The binder covers a largely helical surface of nucleoside 2-deoxyribosyltransferase from Methanonatronarchaeia, where hydrophobic side chains and glycines lie among acidic residues. The binder itself is a 90-residue helical miniprotein.

Target sequence: MVRIVVCGSLDFTREIGKIRKSLLKMGFEVVVPKTSRDVLDGELSLERVLAEKQSGEIVGRAREVDPLNYYYREIMDSDCVLVLNLDKDGVEGYVGGNTLIEMGFAYVLDKEIYLWKDVPDMGYTDEILLMEPEVLGGDLSKLKKEVGDEVGEG

Starting binder: MSLREEQKRLKEELRRLKASGGGSRSEFRRVRRELLRVREEVFEKIVKALRRAGNDEAYAAGKALLPKVRAFFSANDEEEDEEFEKEEKS

Modelled complex:
């Protein structure tokens, strides 16, 4: 079973949930960001998490939990990474700093990197291109051609 | 020569060594080490780009994470050595 790690901002938690459902229906094993997973599984309220972020309360909890250490292991154990680079802050296909690091992890570990939308025009566009991501353009069947083949045709 | 081209060339060499039955173990390990070094250099460029973009927090986090990747590769080398010793014993 092919294992996909979805990368995306906490702001995109609802969209991450929709993609997770689609990928599960296609026969993939799916990993999503820890905080988004907890919200999607009903263990945290998205409203509360966003309020804690605004108040700064999350800073203390972040010190006790290492979100990057969690995702580092998940990316190591995956077959590929899907970056949900949705539009944000006036940038089409926005890639945040943490997502860029996660892409870098995937690249160093020789994992396939997929982008949902085109490579963004940002201060690090060239570095994103260096990692040779494959742009899906919303077409999940591109994943099935490369990653899902082992599941069905074996 | 770009880092992308250098990595592609090293990956091709690694596939060739695997296809020929691995050649010598020292050649295989050397090429794999060079590939890791190129990948680490790519990662360092990504981390520096975060500093250039003014994201000092992500920059610092990225710098701290590369040793974890190295630890993963060292563990894989140890597994290969254990497998070789088992084969020699049997």
């Amino acid at each position: 079973m092919v294992r996909i790690v979805v990368c995306g901002s906490l702001d995109f938690t609802r969209e991450i949930g929709k993609i997770r459902k689609s990928l599960l229906k296609m026969g993939f094993e799916v990993v999503v960001p820890k905080t988004s997973r907890d919200v999607l599984d009903g263990e945290l309220s998205l409203e509360r998490v966003l309020a804690e972020k605004q108040s700064g309360e999350i800073v203390g909890r972040a010190r006790e939990v290492d979100p990057l250490n969690y995702y580092y292991r998940e990316i190591m154990d995956s077959d590929c990474v899907l970056v949900l680079n949705l539009d944000k802050d006036g940038v089409e296909g926005y890639v945040g700093g943490n997502t860029l690091i996660e892409m870098g992890f995937a690249y160093v570990l020789d994992k396939e990197i997929y982008l949902w939308k085109d490579v963004p025009d940002m201060g690090y566009t060239d570095e994103i291109l260096l990692m040779e991501p494959e742009v899906l353009g919303g077409d999940l069947s591109k994943l099935k051609k490369e990653v899902g083949d082992e599941v069905g045709e074996g | 020569m770009s880092l992308r081209e250098e990595q592609k060339r090293l990956k091709e060499e690694l596939r060739r060594l695997k296809a020929s039955g691995g050649g010598s173990r020292s050649e295989f390990r050397r090429v794999r080490r060079e590939l890791l070094r190129v990948r680490e250099e790519v990662f360092e460029k990504i981390v520096k780009a975060l500093r250039r973009a003014g994201n000092d927090e992500a920059y610092a986090a990225g710098k701290a994470l590369l040793p974890k990747v190295r630890a993963f590769f060292s563990a894989n080398d140890e597994e290969e050595d254990e497998e070789f010793e088992k084969e020699e014993k049997s």

All structures and binding changes here are computed predictions, not observations. Each mutant is built on, and compared with, the best design so far, called the reference. Replacements are always in the binder.

## Mutant 1

Which way does binding move with alanine in place of Lys8, isoleucine in place of Ala58 and glycine in place of Phe73?

Result: No directional change is predicted. Ile58 extends from the target's Gly97 to Asn98 and Ile101, but Ala8 loses a salt bridge to target Glu132 and Gly73 loses contact with target Leu109. Gains and losses may cancel. The starting design remains the reference.

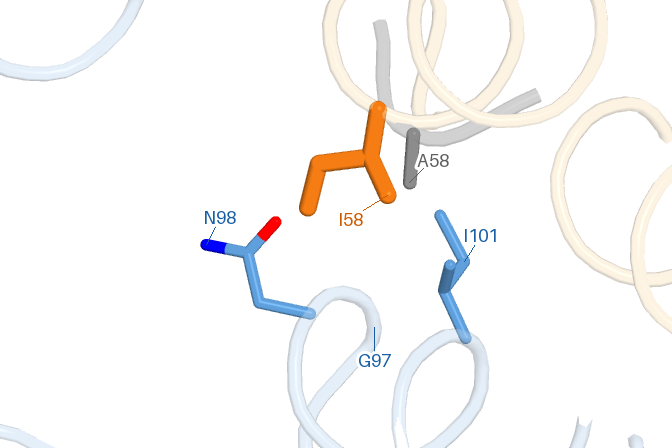
Isoleucine in place of Ala58 by target Gly97, Asn98 and Ile101, with the old side chain gray, the new orange and target residues blue. Here and below, any dashes link polar atoms that lie close in one sampled model; only those that persist from model to model count as bonds in the text.

## Mutant 2

Does histidine in place of Ile46 make a better or a worse binder?

Result: A far worse binder is predicted, with no reliable bound arrangement. Ile46, on the second helix, rests against the target's Leu100 and Met131. A polar ring probably fits this greasy spot poorly.

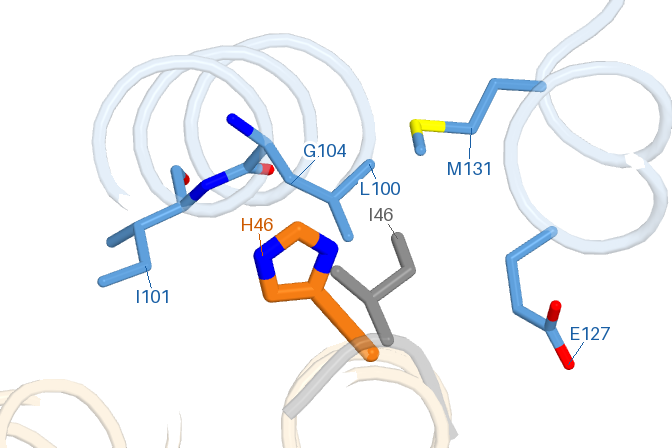
Histidine in place of Ile46, with target Leu100, Glu127 and Met131.

## Mutant 3

Is the design better, worse or equivalent with arginine in place of both Lys11 and Gly62, and glutamate in place of Lys68?

Result: Worse, by prediction. Position 11 switches its salt bridge from target Asp110 to Glu132, and Arg62 finds no lasting partner. Glu68 still touches target Tyr72 but loses the hydrogen bond to target Asn69. The blame cannot be assigned to one replacement.

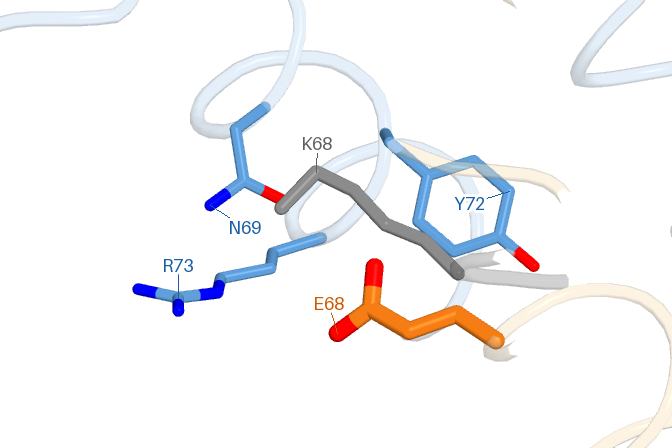
Glutamate in place of Lys68, with target Asn69, Tyr72 and Arg73.

## Mutant 4

How does binding respond to tyrosine in place of Phe28, lysine in place of Arg32 and histidine in place of Leu65?

Result: Predicted binding improves, and this becomes the reference. On the third helix, His65 keeps leucine's contact with target Phe105, adds Leu68 and Asn69, and hydrogen-bonds to Asp66. Positions 28 and 32 make no lasting target contact before or after. Histidine suits this partly polar edge, though its contribution is not isolated.

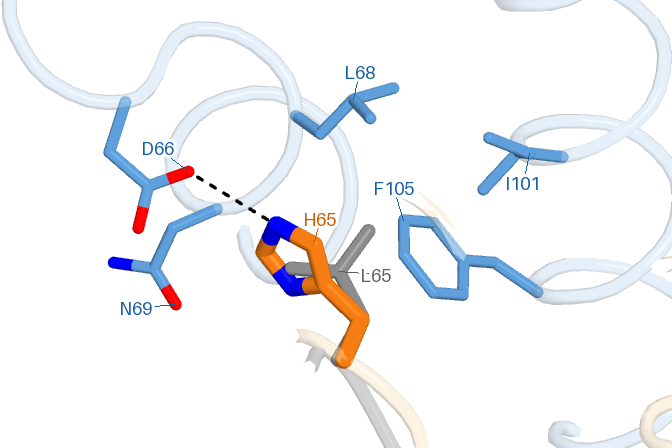
Histidine in place of Leu65, with target Asp66, Leu68, Asn69 and Phe105.

## Mutant 5

Would histidine in place of Arg52 give a better or a worse binder?

Result: Neither; predicted binding stays comparable, and the reference stands. Arginine's salt bridge to target Glu127 and hydrogen bond to the target's Gly123 backbone both vanish. Competition from water may make such bonds worth little.

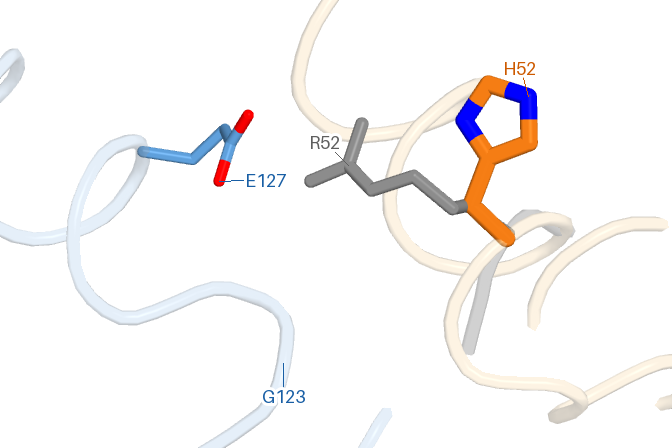
Histidine in place of Arg52, with target Gly123 and Glu127.

## Mutant 6

How does leucine in place of Phe43 rate: better, worse or equivalent?

Result: A worse binder is predicted. The second-helix phenylalanine spans the target's Ile101, Gly104, Phe105 and Val108, whereas leucine reaches only Gly104 and Val108. Glycine leaves room on a helix surface, which the larger ring probably fills better.

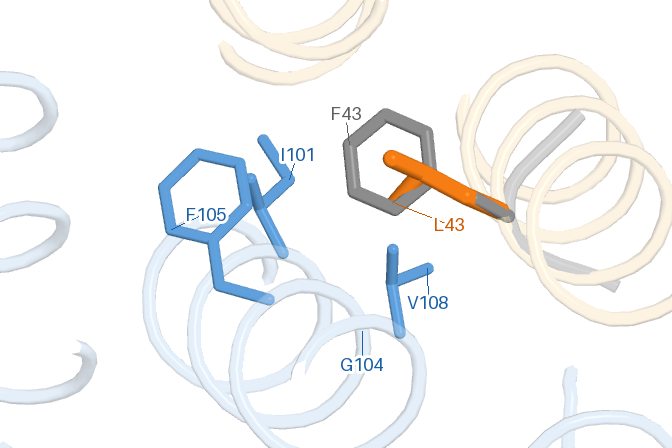
Leucine in place of Phe43, with target Ile101, Gly104, Phe105 and Val108.

## Mutant 7

In which direction does binding go with tyrosine in place of Gln7 and glycine in place of Phe43?

Result: Predicted binding deteriorates. On the first helix, Tyr7 still touches target Tyr107 but moves its hydrogen bond from that residue to the Val108 backbone. Gly43 gives up all the ring's contacts, and the binder shifts on the target. The missing ring is the likelier cause, given mutant 6.

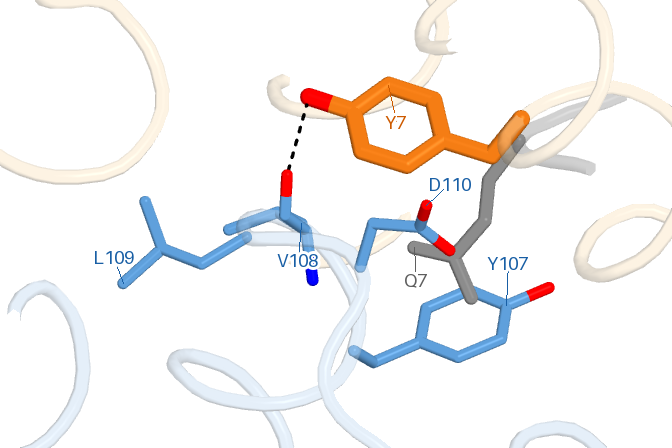
Tyrosine in place of Gln7, with target Tyr107 and Val108 and the old binder overlaid on the new pose.

## Mutant 8

Do asparagine in place of Arg4 and lysine in place of Arg52 make a better or a worse binder?

Result: Neither; the prediction is comparable, and the reference is unchanged. Arg4 only grazes target Leu129 and Leu130, while Asn4 lies against Glu132. Lys52 keeps the positive charge but neither of arginine's bonds, again suggesting they are dispensable.

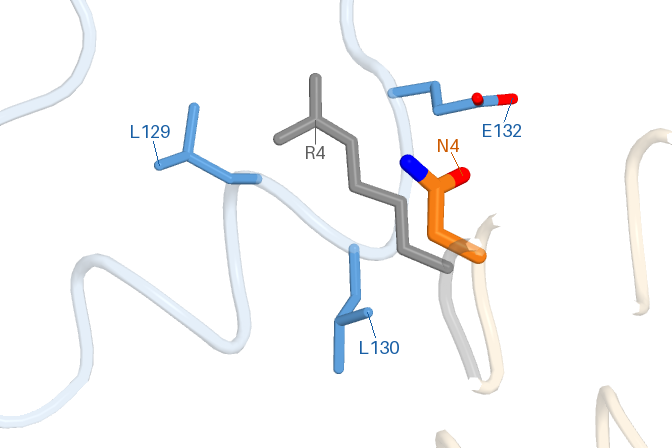
Asparagine in place of Arg4, with target Leu129, Leu130 and Glu132.

## Mutant 9

Is the binder better, worse or equivalent with glutamate in place of both Lys11 and Phe72, and tyrosine in place of Arg52?

Result: Equivalent in the prediction, so none is kept. Glu11 turns a salt bridge with target Glu132 into a meeting of like charges, though the binder's Lys8 now pairs with Glu132, perhaps compensating. Tyr52 loses arginine's bonds. Glu72 keeps contact with target Leu109 and adds the target's Tyr72.

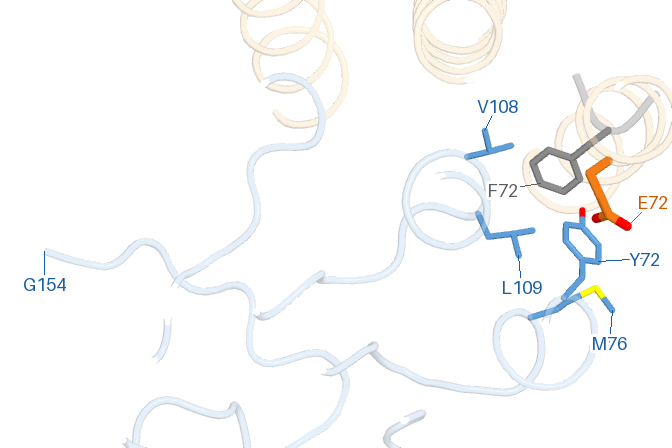
Glutamate in place of Phe72, with target Tyr72 and Leu109.

## Mutant 10

What happens to binding with tyrosine in place of Phe43 and arginine in place of Ile46?

Result: Predicted binding deteriorates sharply, and no dependable complex emerges. Both original residues cover hydrophobic target surface, where burying a hydroxyl or a charge is likely costly. Either replacement could be responsible.

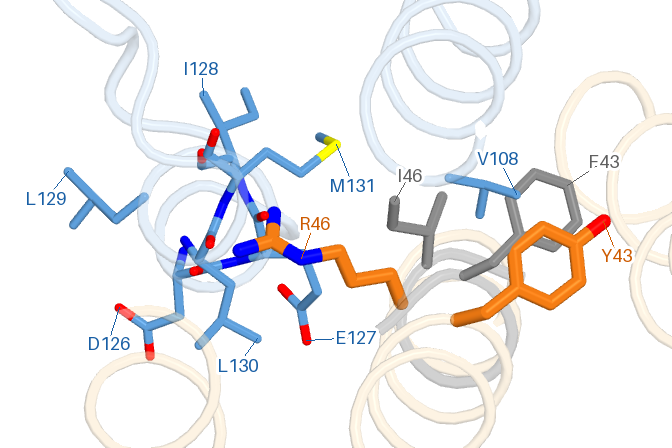
Tyrosine in place of Phe43 and arginine in place of Ile46, overlaid on the earlier pose, with target Val108, Glu127 and Met131.

## Mutant 11

Do valine in place of Arg39, aspartate in place of Leu50 and tyrosine in place of Ala53 help or harm the binder?

Result: A far worse binder is predicted. Leu50 touches the target's Gly97, Leu100, Ile101 and Tyr124, but aspartate retains only Gly97. Val39 loses the salt bridge to target Asp110, while Tyr53 gains a hydrogen bond to the target's Gly123 backbone. A charge in leucine's hydrophobic site is the main suspect, though untested alone.

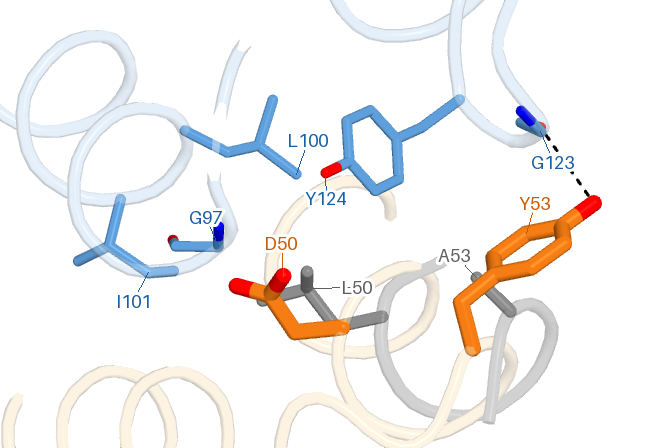
Aspartate in place of Leu50 and tyrosine in place of Ala53, with target Gly97, Leu100, Ile101, Gly123 and Tyr124.

## Mutant 12

Are lysine in place of Arg39 and tyrosine in place of Phe72 better, worse or equivalent?

Result: Better, by prediction, and both enter the reference. Lys39 preserves the salt bridge to target Asp110 and the contact with target Tyr107. The binder's Tyr72 meets target Leu109, as phenylalanine does. These similar contacts do not explain the gain.

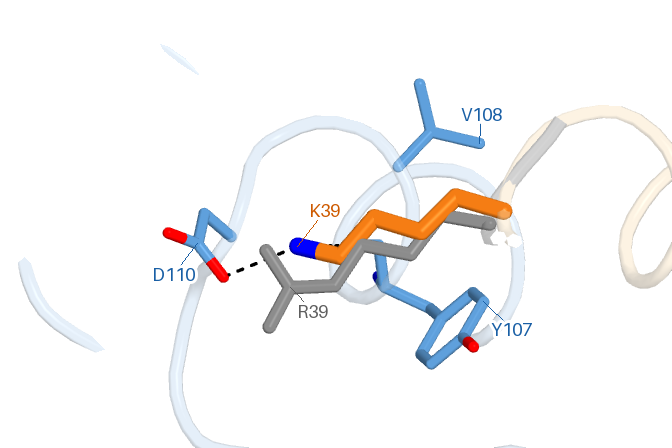
Lysine in place of Arg39, with target Tyr107, Val108 and Asp110.

## Mutant 13

Which way does binding move with threonine in place of Ile46 and methionine in place of Tyr72?

Result: No directional change is predicted, and the reference stays. Thr46 holds target Leu100 but loses Met131, while Met72 adds target Val108 to Leu109. Threonine is compact and branched like isoleucine, which may be why it is tolerated here.

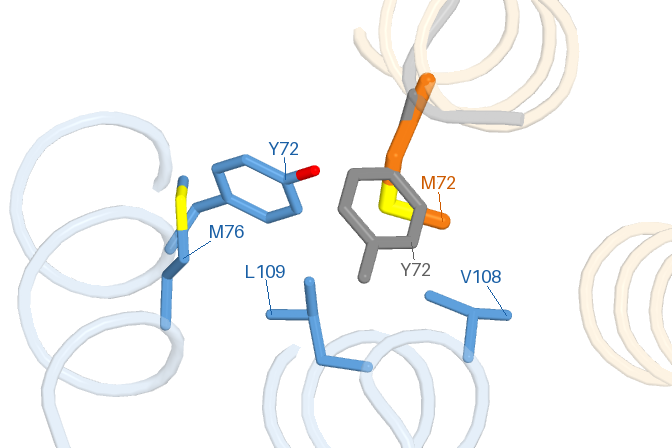
Methionine in place of the binder's Tyr72, with target Val108 and Leu109.

## Mutant 14

Does glycine in place of His65 give a better or a worse binder?

Result: Neither; predicted binding stays comparable, and histidine is retained. The hydrogen bond to target Asp66 and contact with Leu68 disappear, and glycine only brushes target Phe105. The binder's Val69 now meets Phe105, possibly compensating. This cautions against crediting histidine alone for mutant 4.

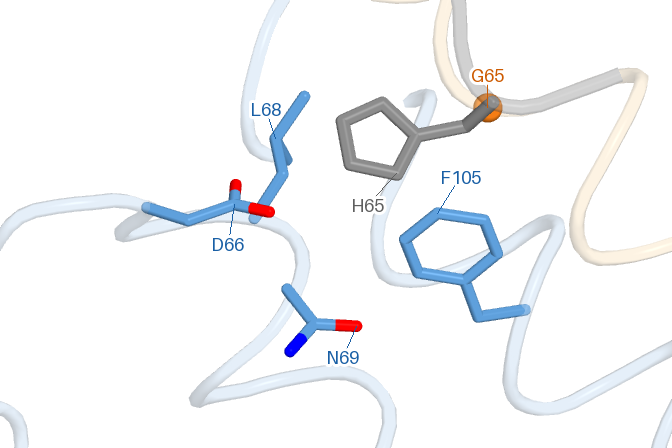
Glycine in place of His65, with target Asp66, Leu68 and Phe105.

## Mutant 15

How do isoleucine in place of Lys11, glycine in place of Asn55 and glutamate in place of Tyr72 rate together?

Result: A worse binder is predicted. Ile11 loses the salt bridge to target Glu132, Gly55 drops a faint loop contact with target Gly97, and Glu72 leaves target Leu109. Mutant 9 tolerates glutamate at 72 with that contact intact, so the charge alone is an incomplete explanation.

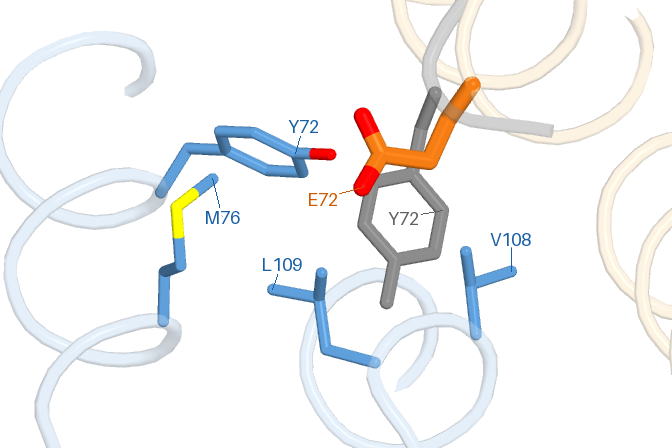
Glutamate in place of the binder's Tyr72, with target Tyr72 and Leu109.

## Mutant 16

How does binding respond to lysine in place of Asn76?

Result: Predicted binding improves, making this the reference. The third-helix asparagine has no lasting target contact, whereas lysine just reaches target Asp110. Elsewhere, the binder's Lys45 gains contact with target Leu130. Attraction to the acidic surface may help, but the contacts explain little.

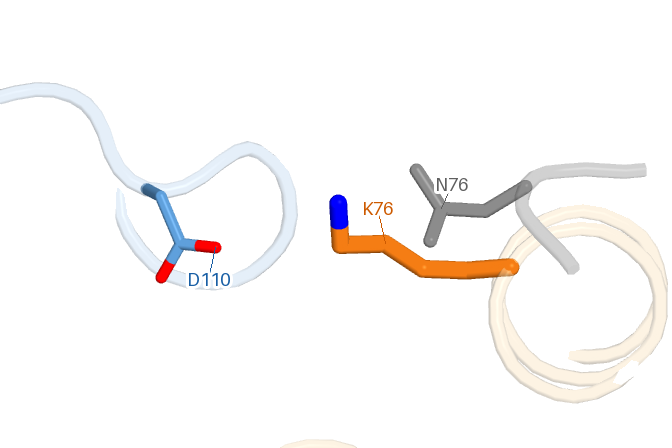
Lysine in place of Asn76, with target Asp110.

## What the target wants

The best design is mutant 16, predicted to bind far better than the start. It carries Tyr28, Lys32, Lys39, His65, Tyr72 and Lys76.

Final binder: MSLREEQKRLKEELRRLKASGGGSRSEYRRVKRELLRVKEEVFEKIVKALRRAGNDEAYAAGKAHLPKVRAYFSAKDEEEDEEFEKEEKS

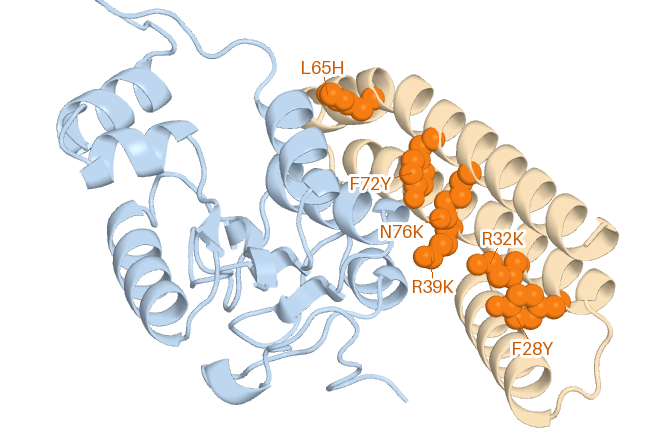
The final complex, target pale blue and binder pale orange, with side chains that differ from the start as orange spheres.

The predictions favor a hydrophobic core on the binder's second helix: phenylalanine at 43 over target Gly104, Phe105 and Val108, a compact branched residue at 46 against target Leu100, and leucine at 50 between target Ile101 and Tyr124. They disfavor shrinking Phe43, putting histidine at 46 and, on evidence from combined replacements, adding charge to this core.

Around it, they favor lysines at binder positions 39 and 76 near target Asp110, and a side chain at 72 that reaches target Leu109. Binder positions 52 and 65 are more forgiving, since each can lose its polar bonds without a clear predicted cost.